Design review of a minibinder against a MarR-type protein

The surface covered by the binder combined a patch of leucine, proline and methionine side chains, loops bearing histidine and charged residues, and an acidic helix near the C-terminus. It belonged to the target, an HTH marR-type domain-containing protein from Pseudomonadota. All structures and outcomes here came from computation, not measurement.

Target sequence: MPEPREPQPPLKLIGHVHRGFQRMADQLLREQGFALGQLPVLMALKDGKPRSQAELARLAHVEQPSMAQLLARMERDGLVERVPDPEDGRSRLISLTTACRERMPKARGVMQALSAEALQGFSAEEVAVLGGLLSRLADSVDAMLERRLGD

Starting binder, 91 residues: DDDDDDDELLRRFFRGLSLLMFFEADDPISGEDYARLVAYARRLQRIARRNGRGSPEAHQAARAFEQFARRLNPEFRRAFASFFREFRRRR

In silico complex, binder last:
Amino acid sequence: MPEPREPQPPLKLIGHVHRGFQRMADQLLREQGFALGQLPVLMALKDGKPRSQAELARLAHVEQPSMAQLLARMERDGLVERVPDPEDGRSRLISLTTACRERMPKARGVMQALSAEALQGFSAEEVAVLGGLLSRLADSVDAMLERRLGD
Amino acid sequence: DDDDDDDELLRRFFRGLSLLMFFEADDPISGEDYARLVAYARRLQRIARRNGRGSPEAHQAARAFEQFARRLNPEFRRAFASFFREFRRRR
């Protein structure tokens, strides 16, 4: 077994891990038929309450023309459908399709399997120790940020 | 300009929050709670634009937003703290 080179600084390793995991997570999400920009819409609609295009634009922090384009793409892709507004028969609301609702838990499972795969060579004790150390580091960095950037 | 920077900050934050929710095994927050988070954030943004980020009104709105966020999933506390730190720093 090759001897490890000199240990890299922990913060460089954290950056490497974060970037690799983000890239893989984005790719797997796309393979499940979802895009990152859709997630705020999916979260707003996941409980089954239909919402207007204007409300979704507010919830996703985008302008209405951008939301109109996003929803048109999602409708073409079978993720959303337009339903009558029972309070105003002249307007339509947006709801998730049955296909979208069935696909979301599968996508979550694939993303969680990615996390489990990354940690599969670690014991439960090692994962707990790593989590504790990372939490302490995050607290330290948060305190540094408050002192240096909070002025 | 500052308004465009605030919109981008909010967009990045809520996109990232949505992504984190896909890594949770359980339902991390409801769609209604997500909508309430956004409402708090947009209220803070309006007040900061009107009265200034350092105004007492903006501080009060930020505290209300933070208090609501804290009652949700504790795993998100650091993301919210980071957001508020960056939001206050902008002028």
């Amino acid at each position: 077994m090759p001897e490890p080179r000199e240990p890299q600084p922990p913060l460089k390793l954290i950056g490497h891990v974060h970037r690799g995991f983000q890239r893989m997570a984005d790719q797997l999400l796309r393979e499940q038929g979802f895009a990152l920009g859709q997630l705020p819409v999916l979260m707003a609609l996941k409980d089954g309450k239909p919402r207007s295009q204007a409300e979704l634009a507010r919830l996703a922090h985008v302008e209405q023309p951008s939301m109109a384009q996003l929803l048109a793409r999602m409708e073409r892709d079978g993720l959303v459908e337009r339903v009558p507004d029972p309070e105003d028969g002249r307007s339509r609301l947006i709801s998730l399709t049955t296909a979208c609702r069935e696909r979301m838990p599968k996508a979550r499972g694939v993303m969680q399997a990615l996390s489990a795969e990354a940690l599969q060579g670690f014991s439960a004790e090692e994962v707990a120790v790593l989590g504790g150390l990372l939490s302490r580091l995050a607290d330290s960095v948060d305190a540094m940020l408050e002192r240096r950037l909070g002025d | 300009d500052d308004d465009d920077d605030d919109d981008e900050l909010l967009r990045r934050f809520f996109r990232g929050l949505s992504l984190l929710m896909f890594f949770e095994a359980d339902d991390p927050i409801s769609g209604e709670d997500y909508a309430r988070l956004v409402a708090y954030a947009r209220r803070l943004q309006r007040i900061a634009r009107r009265n200034g980020r350092g105004s007492p009104e903006a501080h009060q709105a930020a505290r209300a937003f933070e208090q609501f966020a804290r009652r949700l999933n504790p795993e998100f506390r650091r993301a919210f703290a980071s957001f508020f730190r960056e939001f206050r720093r902008r002028r």

Each round mutated the binder and was compared with the current lead, initially the starting design.

Round 1 changed glutamate 32 to threonine and arginine 85 to lysine, and predicted binding went down. Binder Glu32, in helix 2, had formed a salt bridge with target Arg51, while Arg85, in helix 4, paired with target Asp142 and Glu146. Threonine gave up the charge and lysine shortened the reach, but without a reliable model of the complex, neither could be singled out.

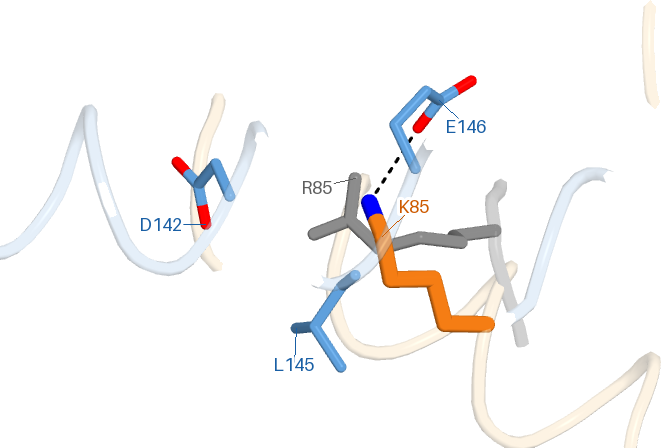
Arginine 85 to lysine near target Asp142, Leu145 and Glu146, with the old side chain gray, the new one orange and target residues blue. Only one of the repeated predictions is pictured each time, with dashes for its possible hydrogen bonds; the text follows the consensus of the predictions, so the two can differ.

Following phenylalanine 23 to glutamine and glycine 31 to arginine in round 2, the binder was predicted to bind far less tightly. No dependable pose emerged. Binder Phe23, in helix 1, had rested against target Phe21, Ala25 and Met111, nonpolar company that probably suited glutamine poorly. Gly31, in helix 2, had made a backbone hydrogen bond to target Asp47, where arginine may have lacked room.

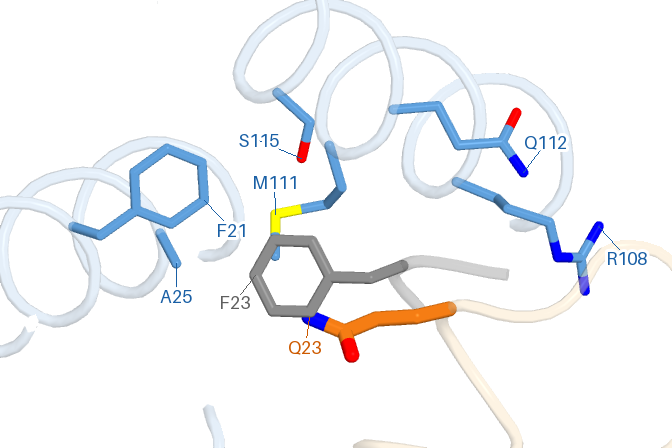
Phenylalanine 23 to glutamine near target Phe21, Ala25, Arg108 and Met111.

When round 3 introduced phenylalanine 22 to tyrosine and glycine 31 to histidine, predicted binding declined sharply. The binder's placement became uncertain. Its Phe22 had lain against target Leu39, Met43 and Arg108, where a buried hydroxyl could be costly, and position 31 had again received a bulky residue.

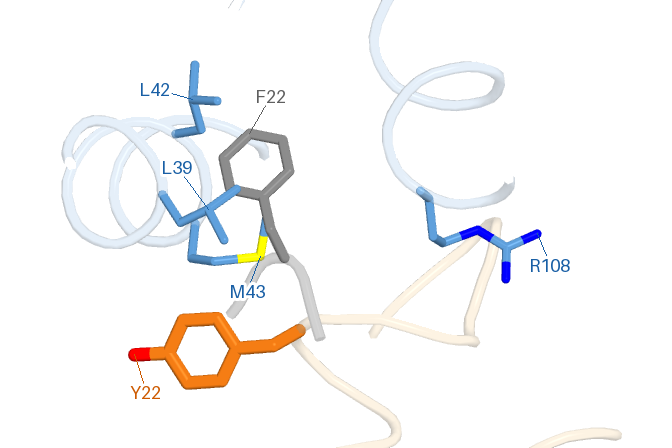
Phenylalanine 22 to tyrosine near target Leu39, Leu42, Met43 and Arg108.

Once round 4 changed glycine 31 to serine and tyrosine 34 to phenylalanine, the modelled interaction was strengthened. Binder Ser31 kept the backbone bond to target Asp47 and nestled against it and Ala44. Phe34, also in helix 2, retained target Pro40 and Met43 and added Ala44, while Phe22 gained target Leu29 and Ala107. Closer packing was a plausible explanation, and both mutations were carried forward.

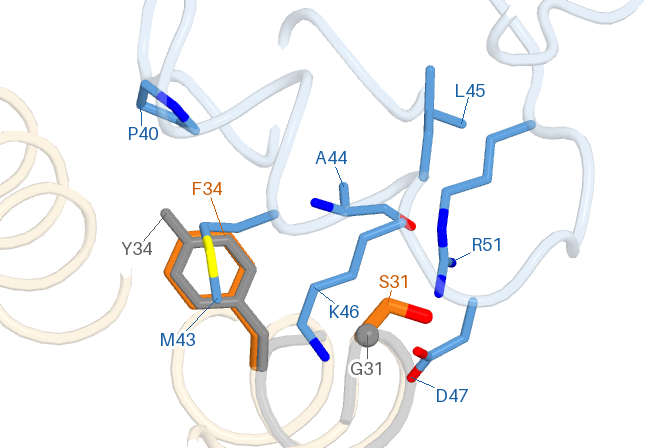
Glycine 31 to serine and tyrosine 34 to phenylalanine near target Pro40, Met43, Ala44 and Asp47.

In round 5, proline 28 to aspartate and alanine 81 to leucine were expected to weaken the complex. In the binder's loop, Pro28 had only grazed target Arg108, whereas aspartate formed a salt bridge with it. Position 81, in helix 4, had no lasting contact before or after. These contacts did not explain the loss.

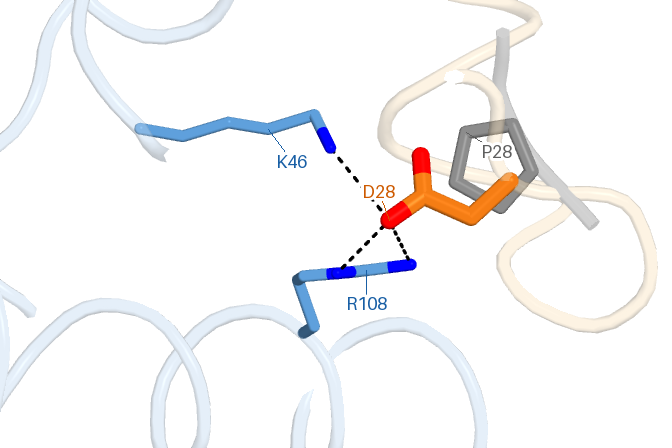
Proline 28 to aspartate near target Lys46 and Arg108.

Round 6 paired proline 28 to aspartate with arginine 77 to tyrosine, and predicted binding fell steeply. Neither new residue held a consistent contact. Binder Arg77 had merely brushed target Asp139, so removing a positive charge near that acidic helix was only a tentative explanation.

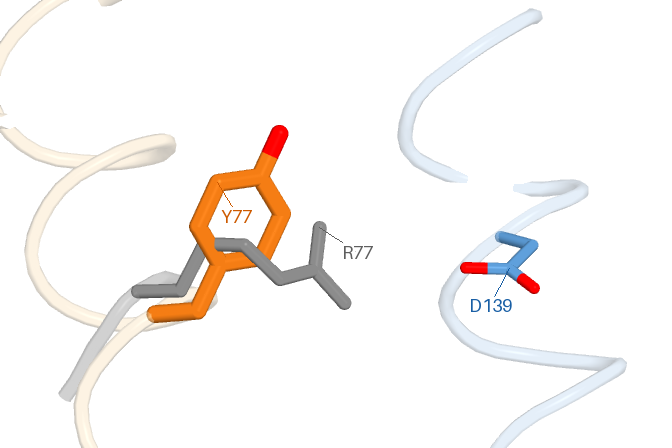
Arginine 77 to tyrosine near target Asp139.

After arginine 11 to glycine and methionine 21 to isoleucine in round 7, much weaker binding was predicted. The complex could not be modelled reliably. Binder Arg11 had hydrogen-bonded to the backbone of target His61, and Met21 had leaned on target Met43. Glycine removed that side-chain donor and may also have loosened helix 1.

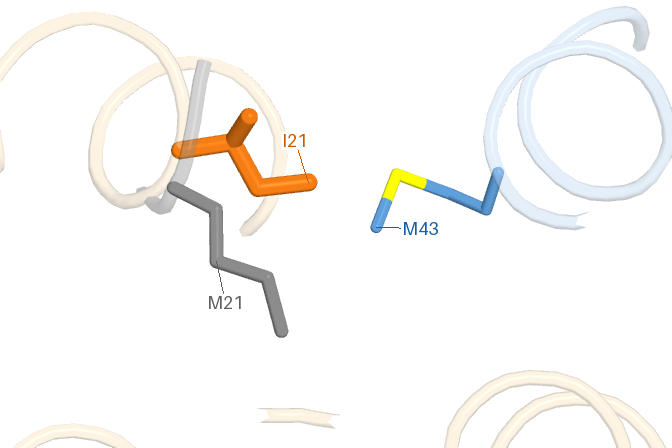
Methionine 21 to isoleucine near target Met43.

When round 8 introduced phenylalanine 34 to leucine and arginine 42 to methionine, modelled binding dropped heavily. No convincing pose remained. Leucine probably covered target Pro40, Met43 and Ala44 less fully than the ring had. Binder Arg42 had lain against target Arg58 and hydrogen-bonded to His61, a bond methionine was ill equipped to replace.

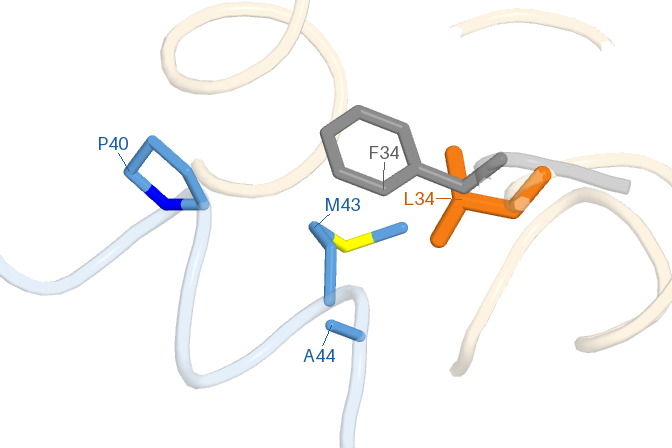
Phenylalanine 34 to leucine, overlaid on the earlier design's pose, near target Pro40, Met43 and Ala44.

Once round 9 changed aspartate 7 to histidine and phenylalanine 23 to aspartate, the predicted interaction was severely undermined. The pose was again uncertain. Binder Asp7 had scarcely reached target His61, whereas Phe23 had pressed against target Met111, making a charge in that nonpolar site the likelier cause.

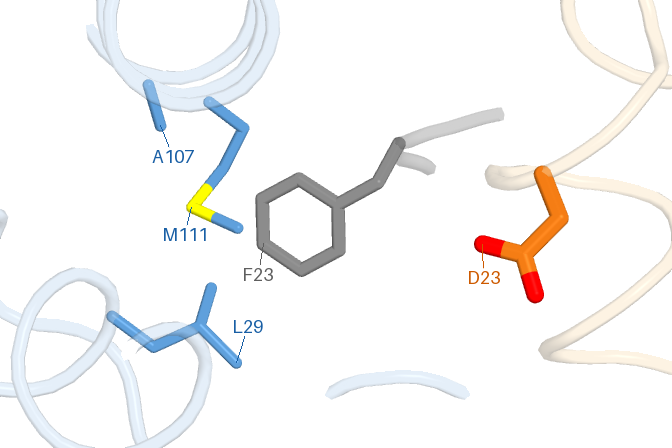
Phenylalanine 23 to aspartate, overlaid on the earlier design's pose, near target Leu29, Ala107 and Met111.

In round 10, phenylalanine 14 to isoleucine and proline 28 to aspartate were expected to strengthen the complex. Binder Phe14 had rested on target His61, while isoleucine settled against target Pro40, Leu59 and Ala60. Asp28 made no persistent contact, which suggested, without proving, that the branched side chain's nonpolar fit mattered more. Both mutations joined the current lead.

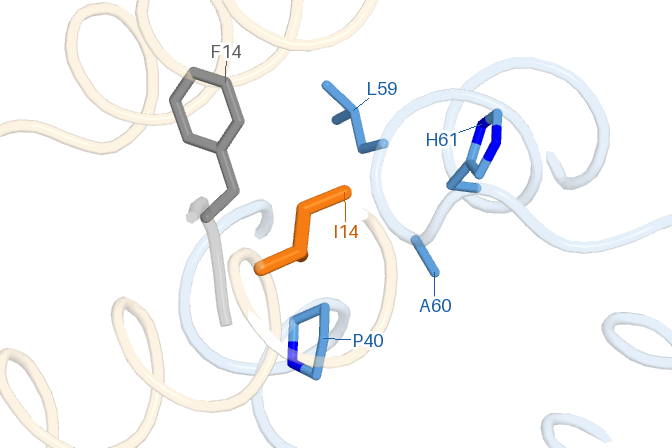
Phenylalanine 14 to isoleucine near target Pro40, Leu59, Ala60 and His61.

Round 11 changed arginine 11 to leucine and phenylalanine 34 to methionine, and predicted binding went far down. No trustworthy pose was found. Binder Arg11 had lain along target His61 and Val62, and leucine could not reproduce its hydrogen bond. Methionine removed the ring covering target Pro40, Met43 and Ala44. Either loss could have been responsible.

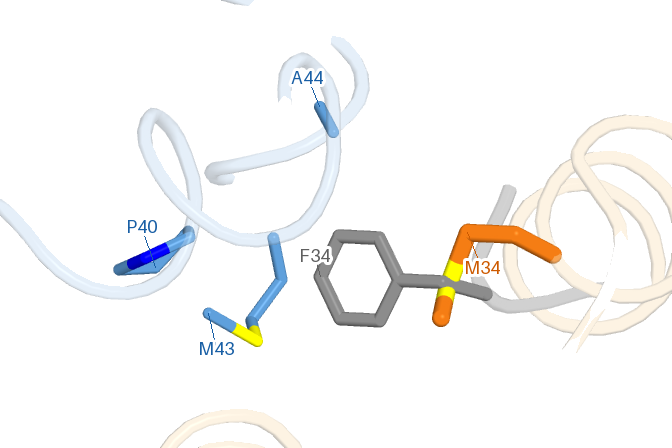
Phenylalanine 34 to methionine, overlaid on the earlier design's pose, near target Pro40, Met43 and Ala44.

Following alanine 81 to leucine and serine 82 to leucine in round 12, the binder was predicted to bind about as tightly as the current lead. Neither position had engaged the target steadily. Binder Leu81 now met target Asp142, Leu145, Glu146 and Leu149, and Leu82 met Leu145. The extra packing brought no evident benefit, and the pair was not kept.

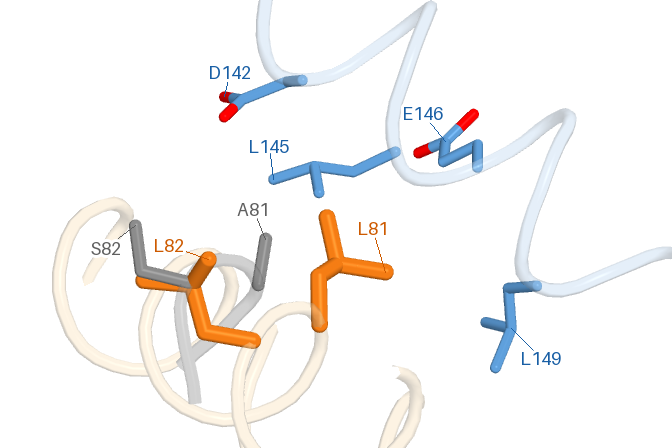
Alanine 81 to leucine and serine 82 to leucine near target Asp142, Leu145, Glu146 and Leu149.

When round 13 introduced arginine 15 to leucine and phenylalanine 34 to tyrosine, predicted binding held roughly steady. Binder position 15 only skimmed target Leu36 and Pro40 with either residue. Tyr34 preserved the ring's contacts and added a hydrogen bond to the backbone of target Leu59, suggesting that either aromatic residue could serve. The current lead stayed.

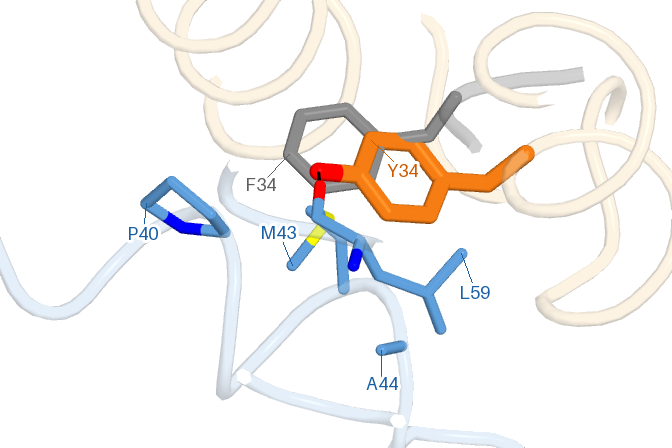
Phenylalanine 34 to tyrosine near target Pro40, Met43, Ala44 and Leu59.

Once round 14 changed arginine 11 to tyrosine and serine 18 to asparagine, the modelled interaction was greatly weakened. The binder had no well-defined placement. Its arginine at target His61 was gone again, and asparagine may have crowded target Leu39 and Pro40, against which the smaller Ser18 had fitted.

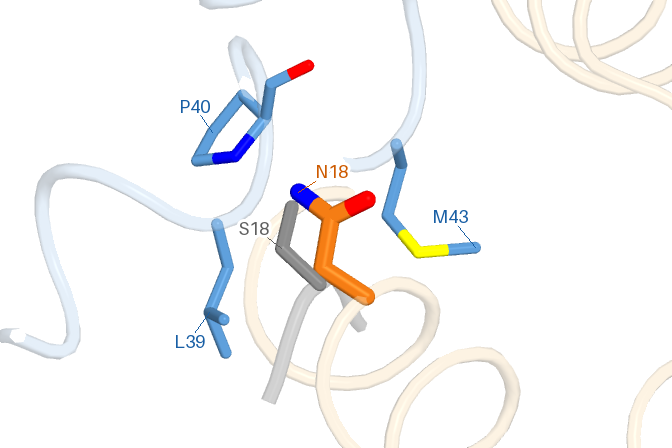
Serine 18 to asparagine near target Leu39, Pro40 and Met43.

In round 15, methionine 21 to glutamine and serine 30 to alanine were expected to leave the complex essentially unchanged. Binder Gln21 still lay against target Met43, probably helped by its similar length, and added a backbone hydrogen bond to target Arg108. Loop position 30 stayed marginal, and Asp28 gained salt bridges to target Lys46 and Arg108. Neither mutation was retained.

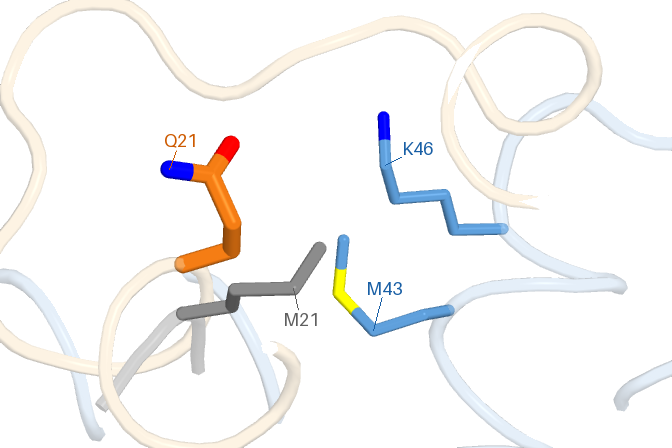
Methionine 21 to glutamine near target Met43 and Lys46.

Round 16 changed leucine 10 to phenylalanine and glutamine 45 to alanine, and predicted binding went down. Binder Phe10 contacted target His61 as leucine had, while Ala45 lost glutamine's faint contact with it. That small difference did not clearly account for the decline.

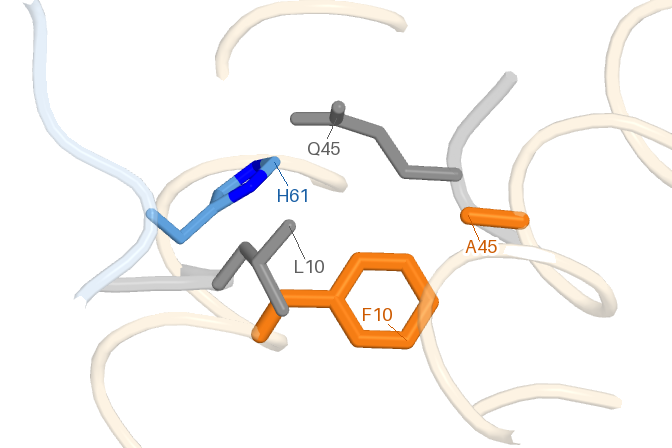
Leucine 10 to phenylalanine and glutamine 45 to alanine near target His61.

Following alanine 81 to leucine and arginine 85 to tyrosine in round 17, the binder was predicted to bind more tightly. Binder Leu81 reached target Asp142 and Glu146, which alanine had not. Arg85 had by then been resting only on target Leu145, and tyrosine extended this to Arg148, while Arg77 gained a salt bridge to target Glu146. Helix 4 probably sat more snugly, and both mutations were kept, although Leu81 had not brought gains with its earlier partners.

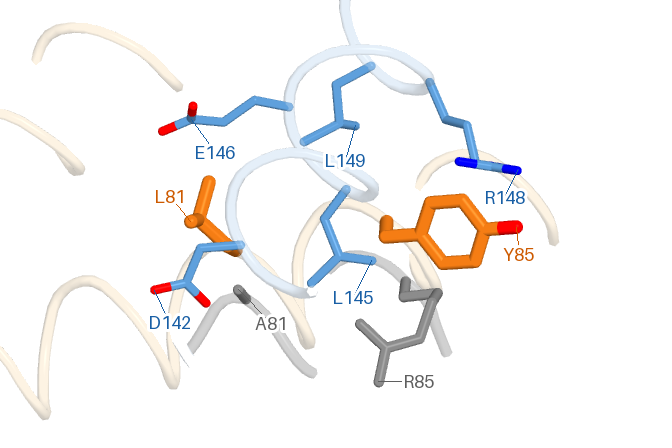
Arginine 85 to tyrosine and alanine 81 to leucine near target Asp142, Leu145, Glu146 and Arg148.

When round 18 introduced leucine 10 to phenylalanine and leucine 19 to methionine, predicted binding stayed about level. Binder Phe10 kept the contact with target His61, and Met19 added target Leu36 to Leu39. Losses elsewhere along helix 1, at target Pro40, Ala60 and His61, may have offset this. The current lead was unchanged.

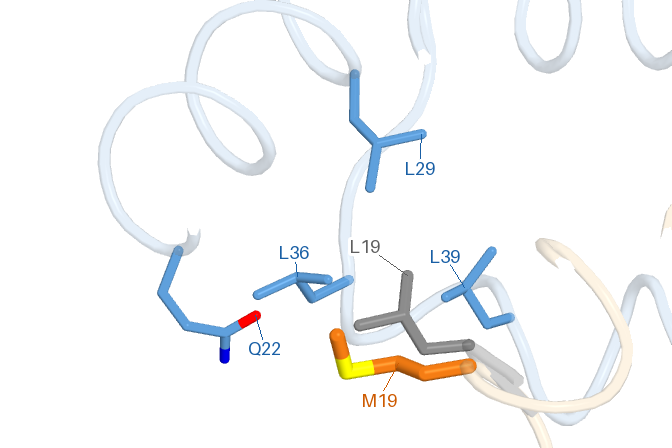
Leucine 19 to methionine near target Leu29, Leu36 and Leu39.

The best design came from round 17, with a confidently modelled interface and much stronger predicted binding than the start. It carried Ile14, Asp28, Ser31, Phe34, Leu81 and Tyr85.

Final binder: DDDDDDDELLRRFIRGLSLLMFFEADDDISSEDFARLVAYARRLQRIARRNGRGSPEAHQAARAFEQFARRLNPEFRRAFLSFFYEFRRRR

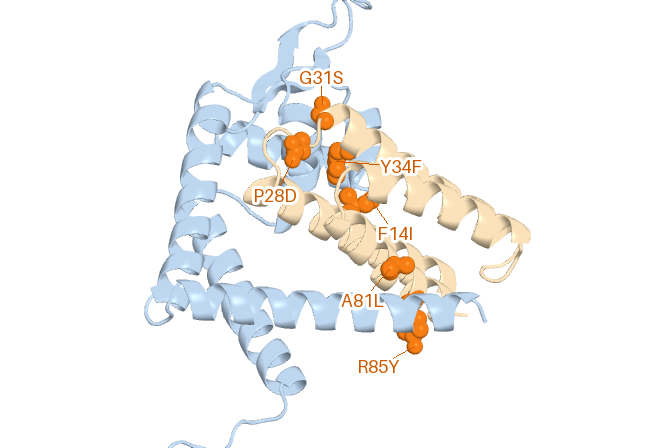
The whole final complex, with the target pale blue, the binder pale orange and side chains differing from the start as orange spheres.

Because mutations came in pairs, the preferences at individual positions remained inferences. The predictions favored nonpolar coverage of the target's central patch: binder Ile14 at target Pro40 and Ala60, Phe22 at Leu39 and Met43, Phe23 at Met111, and an aromatic residue at 34 over Pro40, Met43 and Ala44. They favored small residues at binder positions 18 and 31, with Arg11 and Arg42 hydrogen-bonding to target His61 and Glu32 facing target Lys49 and Arg51. Along the target's acidic helix, they favored binder Arg77 and Arg78 for charge pairing, with Leu81 and Tyr85 for packing. The changes to avoid, by these predictions, were replacing binder Arg11, adding polarity at 22 or 23, placing bulk at 31 and removing the ring at 34.